# Side-chain swaps in a minibinder against LAMTOR3

The target was ragulator complex protein LAMTOR3 homolog isoform X1 from Gordionus sp. m RMFG-2023, possibly a single domain of it: MELENILKSFVTNHKNLHAIIYHDKEGIIILKAFDQAITENIITIDFLNIFNLSTHQINKIGMGDIKKLLITLKNYQIIQFNKDKVILTAIISKNSNMGFFLNLDEELNELSSLLQSFV

The starting design was a 76-residue minibinder: MSRRERKFRELKEALAELMEYIQRIAGVGGAAKVVFRFVVSDDGDNTYVKLTVHDKNDDDDDDELTLELFLKADKE

Predicted structure:
């Protein structure tokens, strides 16, 4: 209930931030917020599952854990953060302030901790 | 070849597979020939890996697709 409003307000307050999605490792959505520039058809389970696929490949070669990953596409950048039992995915405009956005998960640590308790 | 070099070669192959998947789900064209650029930076505790892919027939840099991984070093 109020968690969606917190997330929606967060998206509204940051220019170039278009979506925040919390989901599990298989891509099942737990909580989400979009601005009006984003349509839901961009956010597919295949895109959300990239973190798990990437982790699988990195684990196979013994290179440790992924803290976060960044995908740059033609029109967007997608960042996925490892928050243990949940994954935080953000969709942002290109030419964004990467110093802030690469650490976006720190602004949401309390929400991330709360959501992990339900998974 | 050193063990470190073998591991990075395996990493490049794994990232190429991941990028092919991302290209498919992003709707980028089929079996176009791609050129990979591969960057690794390691400061002892963190490893950064970047893979850049573009169609070799396209000289428009704006169409580059990248995957960047921020890894935490293994703590044994």

The site paired a helical face of the target (D46 to I61) with an exposed strand edge (D65 to T72). The binder's first helix lay against the former, and its third strand hydrogen-bonded along the latter. All structures and binding outcomes here were predicted by computer, and none was measured. Each mutant was built on, and compared with, the best design so far, called the baseline. Swaps always refer to binder residues.

## The first helix and third strand

The first mutant combined A14->E and K72->R. A14 had rested on target Q57, while K72 paired its backbone with target D65 and lay against target K67. The swaps were predicted to be very harmful to binding, and no reliable complex emerged. Glutamate may have been too large or too charged for alanine's place, though the swaps were not separated.

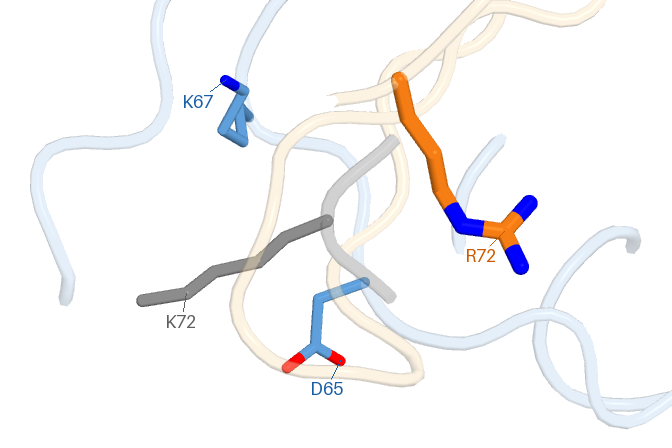
K72->R beside target D65 and K67, with the mutant laid onto the baseline's pose (old side chain gray, new one orange, target residues blue). Dashes in these pictures mark polar contacts in a single prediction; the description keeps to bonds found in a majority of the models.

A26->L and F70->W came next. A26 had touched target L73; F70 had backbone bonds to target K67 and K68 and side-chain contact with target K68 and L102. Predicted affinity roughly matched the baseline. L26 additionally reached target F47, I50 and I71, and W70 reached target L69 and L70. Losses nearby, including a hydrogen bond from binder T66 to target T72, may have offset these gains.

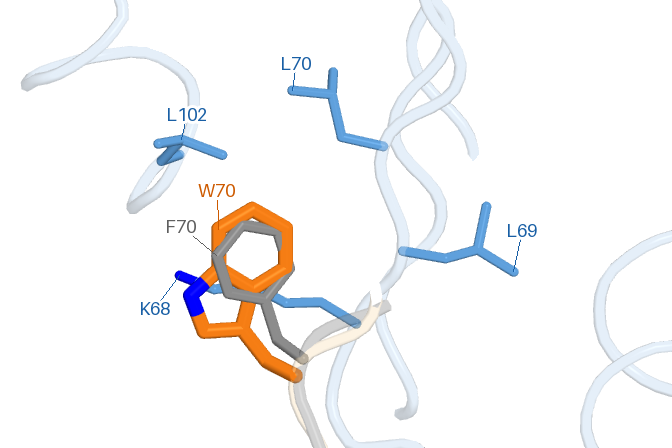
F70->W with target K68, L69, L70 and L102.

L69->F and L71->F enlarged two strand leucines. Both had met target I58, with the first also touching target L69 and the second target M63 and I66. Modelled binding was impaired. The rings reached more of the target, but binder K7 and L11 lost target M63, and binder I22 lost target I71. The added bulk may have pushed the helix away.

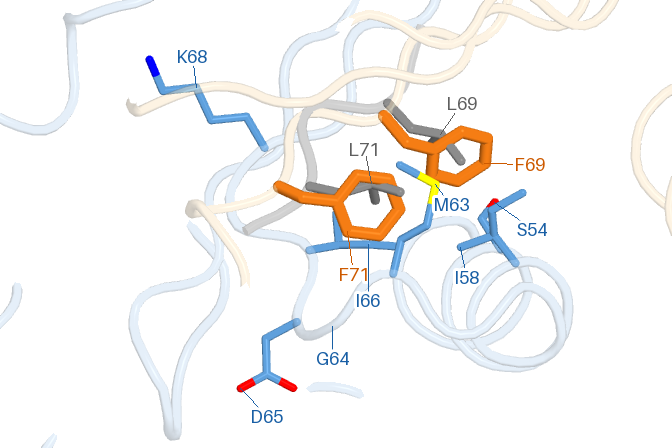
L69->F and L71->F among target S54, I58, M63 and I66.

L11->I altered a helix residue lying on target I61 and M63, and F70->L removed the ring from target K68 and L102. The complex was predicted to form far less readily, with no dependable arrangement. Both positions stayed hydrophobic, so shape may have mattered; isoleucine's branch near the backbone also suits a helix less well.

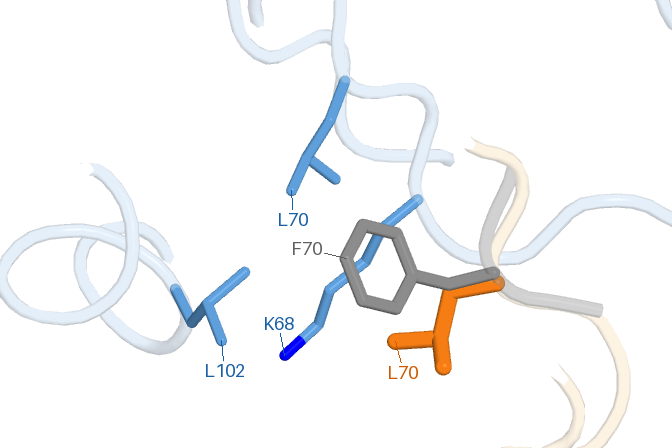
F70->L near target K68, L70 and L102.

E10->L and L11->Q reversed the polarity of neighbors that had both touched target I61, with L11 also covering target M63. The prediction pointed to a large loss in affinity and gave no trustworthy structure. Glutamine probably suited this nonpolar patch poorly, and a leucine one position away evidently did not compensate.

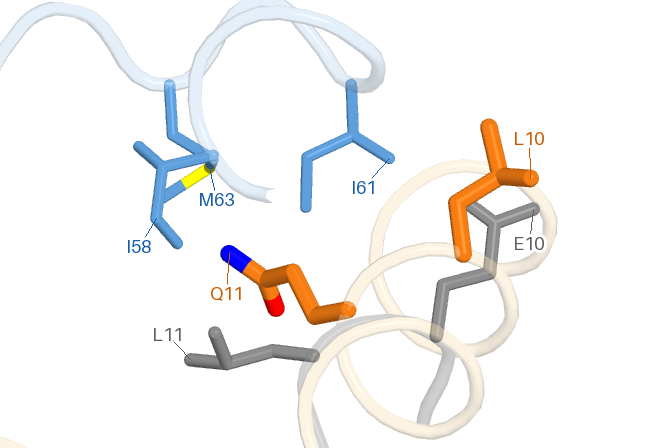
E10->L and L11->Q beside target I58, I61 and M63.

## The third strand and its neighbors

A73->K and D74->P changed the loop following the strand. A73 had no steady target contact, and D74 hydrogen-bonded to the backbone of target G64. This mutant was predicted to bind far better and became the baseline. P74 lay against target G64, which K73 only grazed. Proline may have stiffened the strand's exit, although the charge changes could also have contributed.

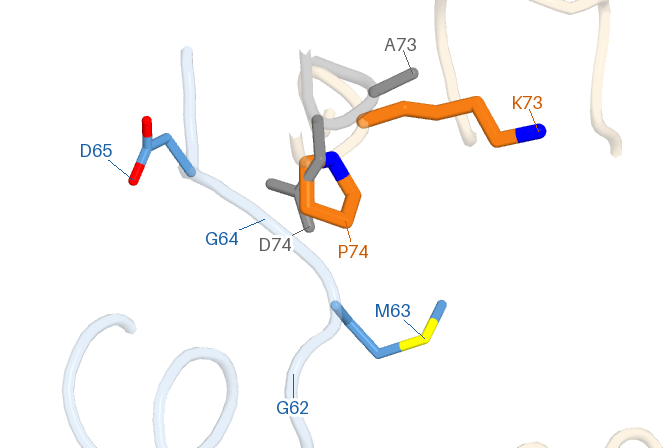
A73->K and D74->P along target G62, M63, G64 and D65.

On this background, F70->Y added a hydroxyl to the ring on target K68 and L102, and L71->Q replaced the leucine on target I58 and I66. The pair was strongly detrimental to predicted binding, leaving no credible complex. Placing an amide against the target's isoleucines was the likelier cause, since it would shed water without finding a polar partner.

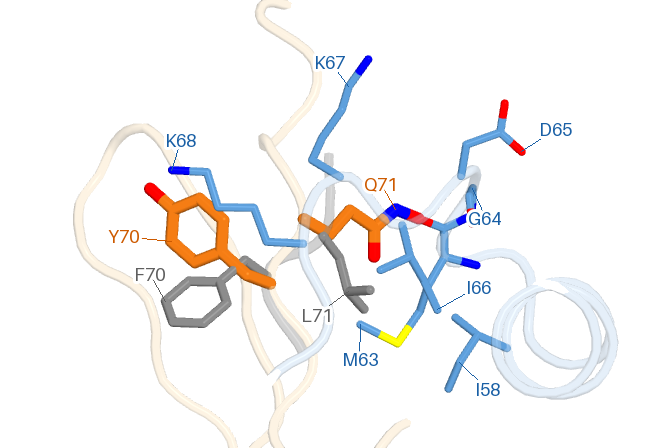
F70->Y and L71->Q with target I58, M63, I66, K67 and K68.

L18->M changed a helix residue on target L53, S54 and Q57, and L65->F changed a strand residue on target L73. Computed affinity decreased relative to the baseline. F65 added target K74, but M18 no longer reached target L53. Flexible methionine may have filled the space less well than leucine.

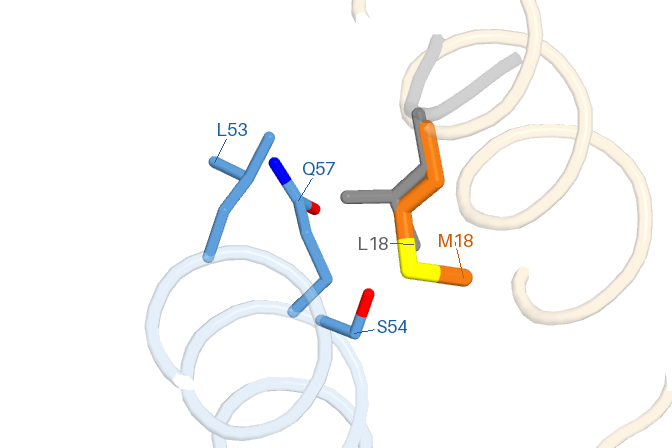
L18->M against target L53, S54 and Q57.

A26->I enlarged an alanine that by now touched target F47 and L73, while L67->F enlarged a leucine that only brushed target L70 and I71. Binding was predicted to weaken. I26 kept the same partners, and F67 settled against target L69 and I71. These contacts did not explain the decline.

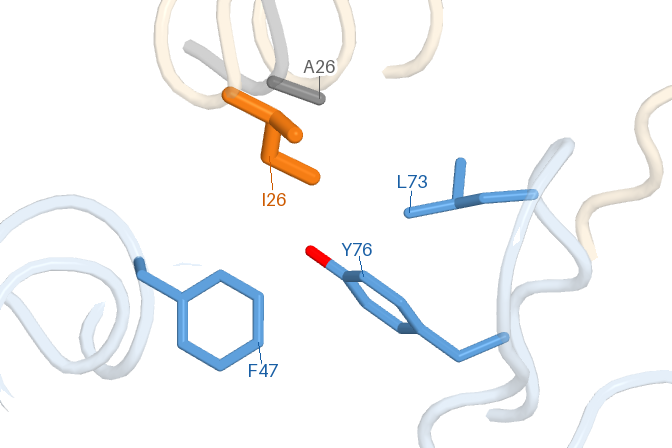
A26->I near target F47, L73 and Y76.

F70->W was then paired with L71->N, changing the ring on target K68 and L102 and the leucine on target I58 and I66. In the model, the complex formed much less readily and its geometry was uncertain. Tryptophan had been tolerated earlier, so suspicion again fell on a polar side chain at position 71.

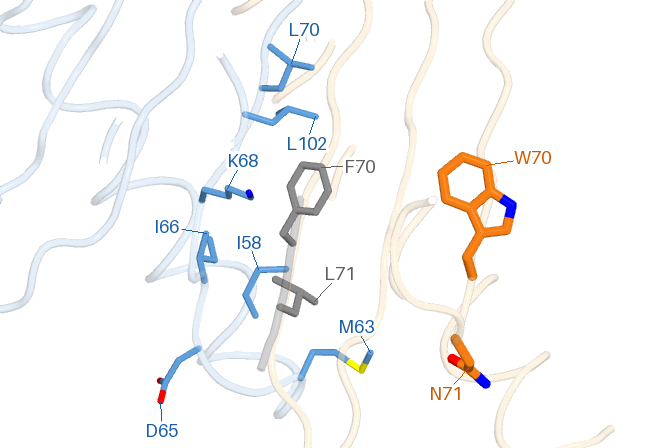
F70->W and L71->N laid onto the baseline's pose, with target I58, I66, K68 and L102.

Y21->D and F70->Q replaced two aromatics. Y21 had lain on target I50 and L53 and bonded to the backbone of target D46; F70 had covered target K68 and L102. The prediction suggested no real difference in affinity, and the baseline stayed. D21 retained only target L53, while Q70 kept the backbone pairing and lay along target K67 and K68. Neither ring appeared essential, at least in this combination.

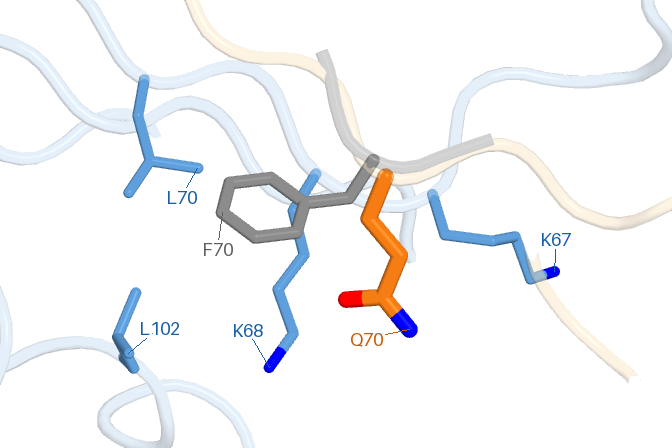
F70->Q with target K67, K68, L70 and L102.

L67->T changed the leucine lightly touching target L70 and I71, and K72->E reversed the charge beside target D65 and K67. The mutant was expected to bind far worse, and no placement was convincing. Glutamate might have been repelled by target D65, or threonine might have weakened the binder's own hydrophobic packing.

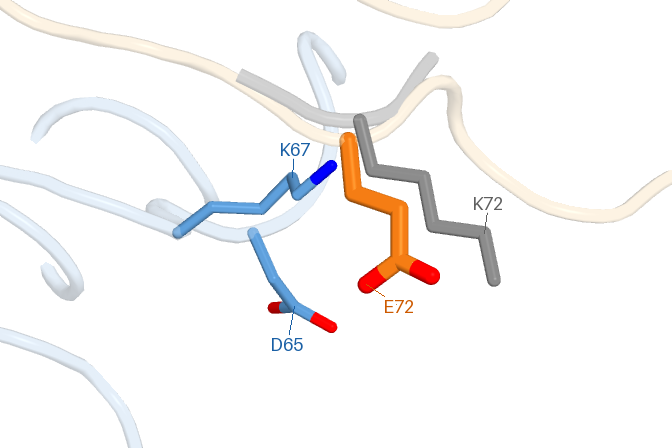
K72->E beside target D65 and K67.

E64->K reversed a loop charge that grazed target T72, and F70->L again removed the ring from target K68 and L102. The predicted effect on binding was severely harmful. K64 still only grazed target T72. L70 kept the backbone bonds but lost target L102, and binder N46 lost its hydrogen bond to target K67. Because Q70 had also lost L102 without a net penalty, that contact alone was an unlikely explanation. The added positive charge may have suited the lysine-rich target edge poorly.

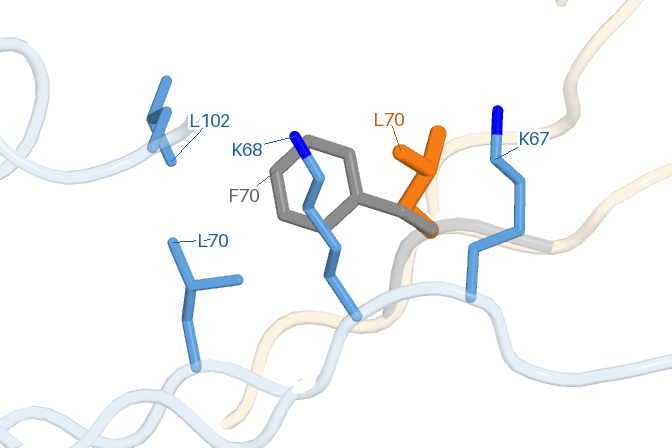
F70->L alongside target K67, K68, L70 and L102.

I22->L reshaped the side chain on target I50 and I71, and L65->A shortened the one on target L73. Predicted affinity fell far below the baseline. Both new residues made only glancing contact, and binder I25 lost target I50. A new salt bridge from binder D63 to target K74 apparently could not make up for the loosened hydrophobic cluster.

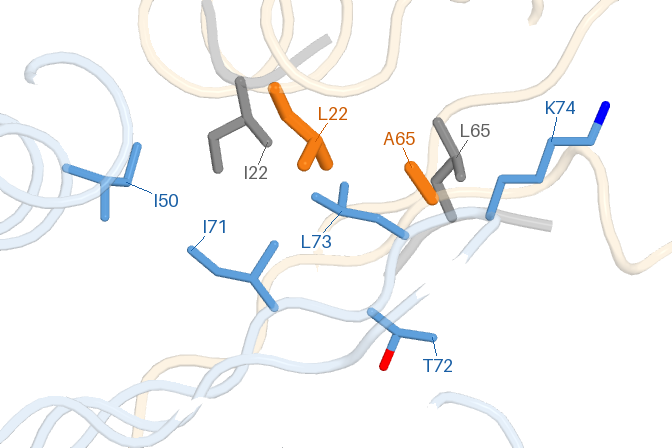
I22->L and L65->A with target I50, I71, T72, L73 and K74.

## The strand's end and the target's I58–K67 surface

L71->F put a ring in place of the leucine on target I58 and I66, while K72->Q removed the charge beside target D65 and K67. Modelled binding was badly impaired, with no well-defined complex. Crowding at position 71 would fit the earlier phenylalanine mutant, but the lost charge could also have mattered.

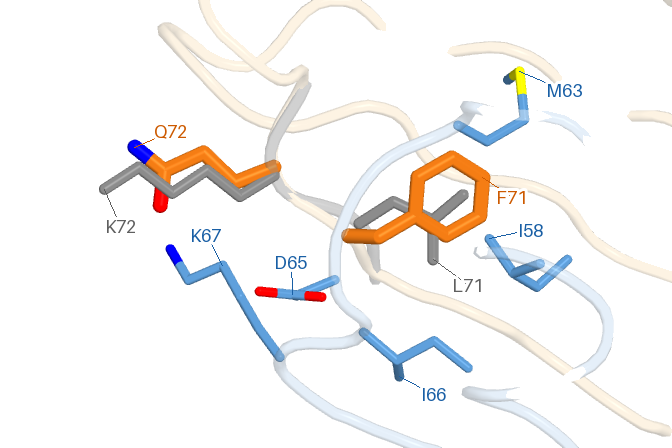
L71->F and K72->Q near target I58, M63, D65, I66 and K67.

L71->I and K72->R changed the same residues, which had faced target I58 and I66, and target D65 and K67, respectively. The complex was predicted to form more readily, and this mutant became the baseline. Binder I71 touched target I58 and G64, while R72 kept the backbone pairing despite the like charge of target K67. Binder K7 gained target I61 as binder L11 lost it, and binder Y21 lost its bond to target D46. Isoleucine's preference for strands may have helped, though neither swap was tested alone. The result also implicated A14->E in the first mutant's decline.

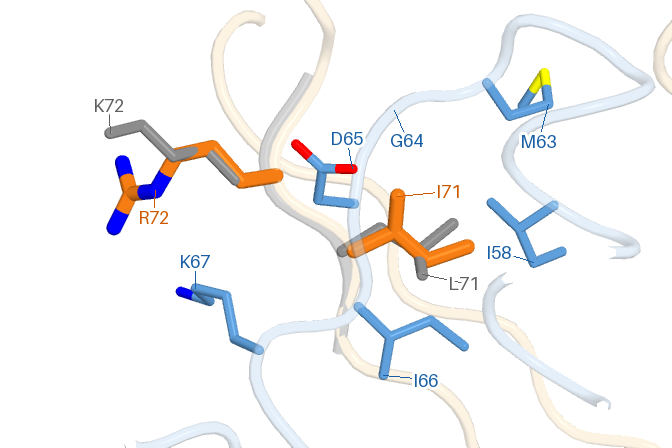
L71->I and K72->R with target I58, G64, D65, I66 and K67.

K7->F replaced a lysine lying on target I61 and M63, and F70->W enlarged the ring on target K68 and L102. The prediction indicated a loss in affinity. Both residues kept their partners and some hydrophobic contacts appeared elsewhere, but binder E10 left target I61 and binder N46 lost its bond to target K67. With tryptophan tolerated earlier, F7 may have been responsible, though the background had changed.

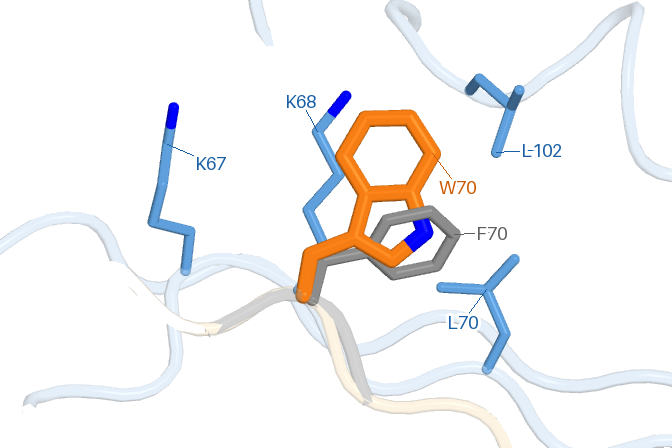
F70->W against target K67, K68, L70 and L102.

## The whole interface

The best design carried L71->I, K72->R, A73->K and D74->P. It had a confidently modelled interface and was predicted to bind far better than the start: MSRRERKFRELKEALAELMEYIQRIAGVGGAAKVVFRFVVSDDGDNTYVKLTVHDKNDDDDDDELTLELFIRKPKE

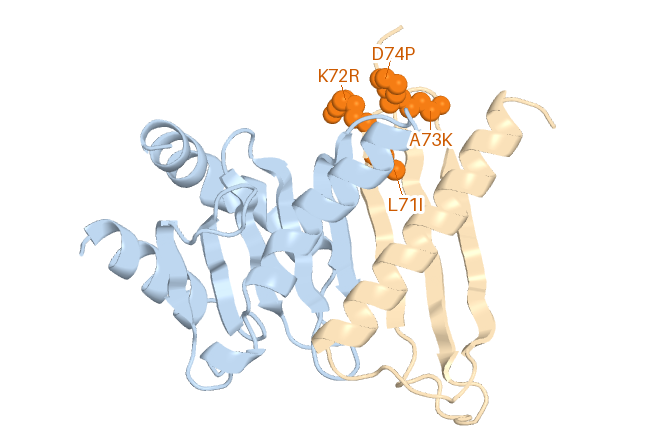
The final complex, with the target pale blue, the binder pale orange and side chains that differ from the start as orange spheres.

The predictions favored a binder strand paired with the target's D65 to T72 edge, with binder T66, E68, F70 and R72 supplying backbone bonds. Beside it, they favored closely fitting aliphatic side chains: binder L11 on target M63, L18 on target L53, I22 and I25 around target I50, L65 on target L73, and L69 and I71 on target I58. The gains came at the strand's end, from isoleucine and arginine at 71 and 72, and from lysine and proline at 73 and 74.

The predictions also favored keeping binder position 14 small and position 72 positive. Position 70 was more permissive, accepting tryptophan or glutamine in some combinations, although both leucine mutants fared badly. Since all swaps came in pairs, the features to avoid remained inferences: polar side chains at binder positions 11 and 71, extra aromatic bulk at 7, 67, 69 and 71, and looser packing against target I50, I71 and L73.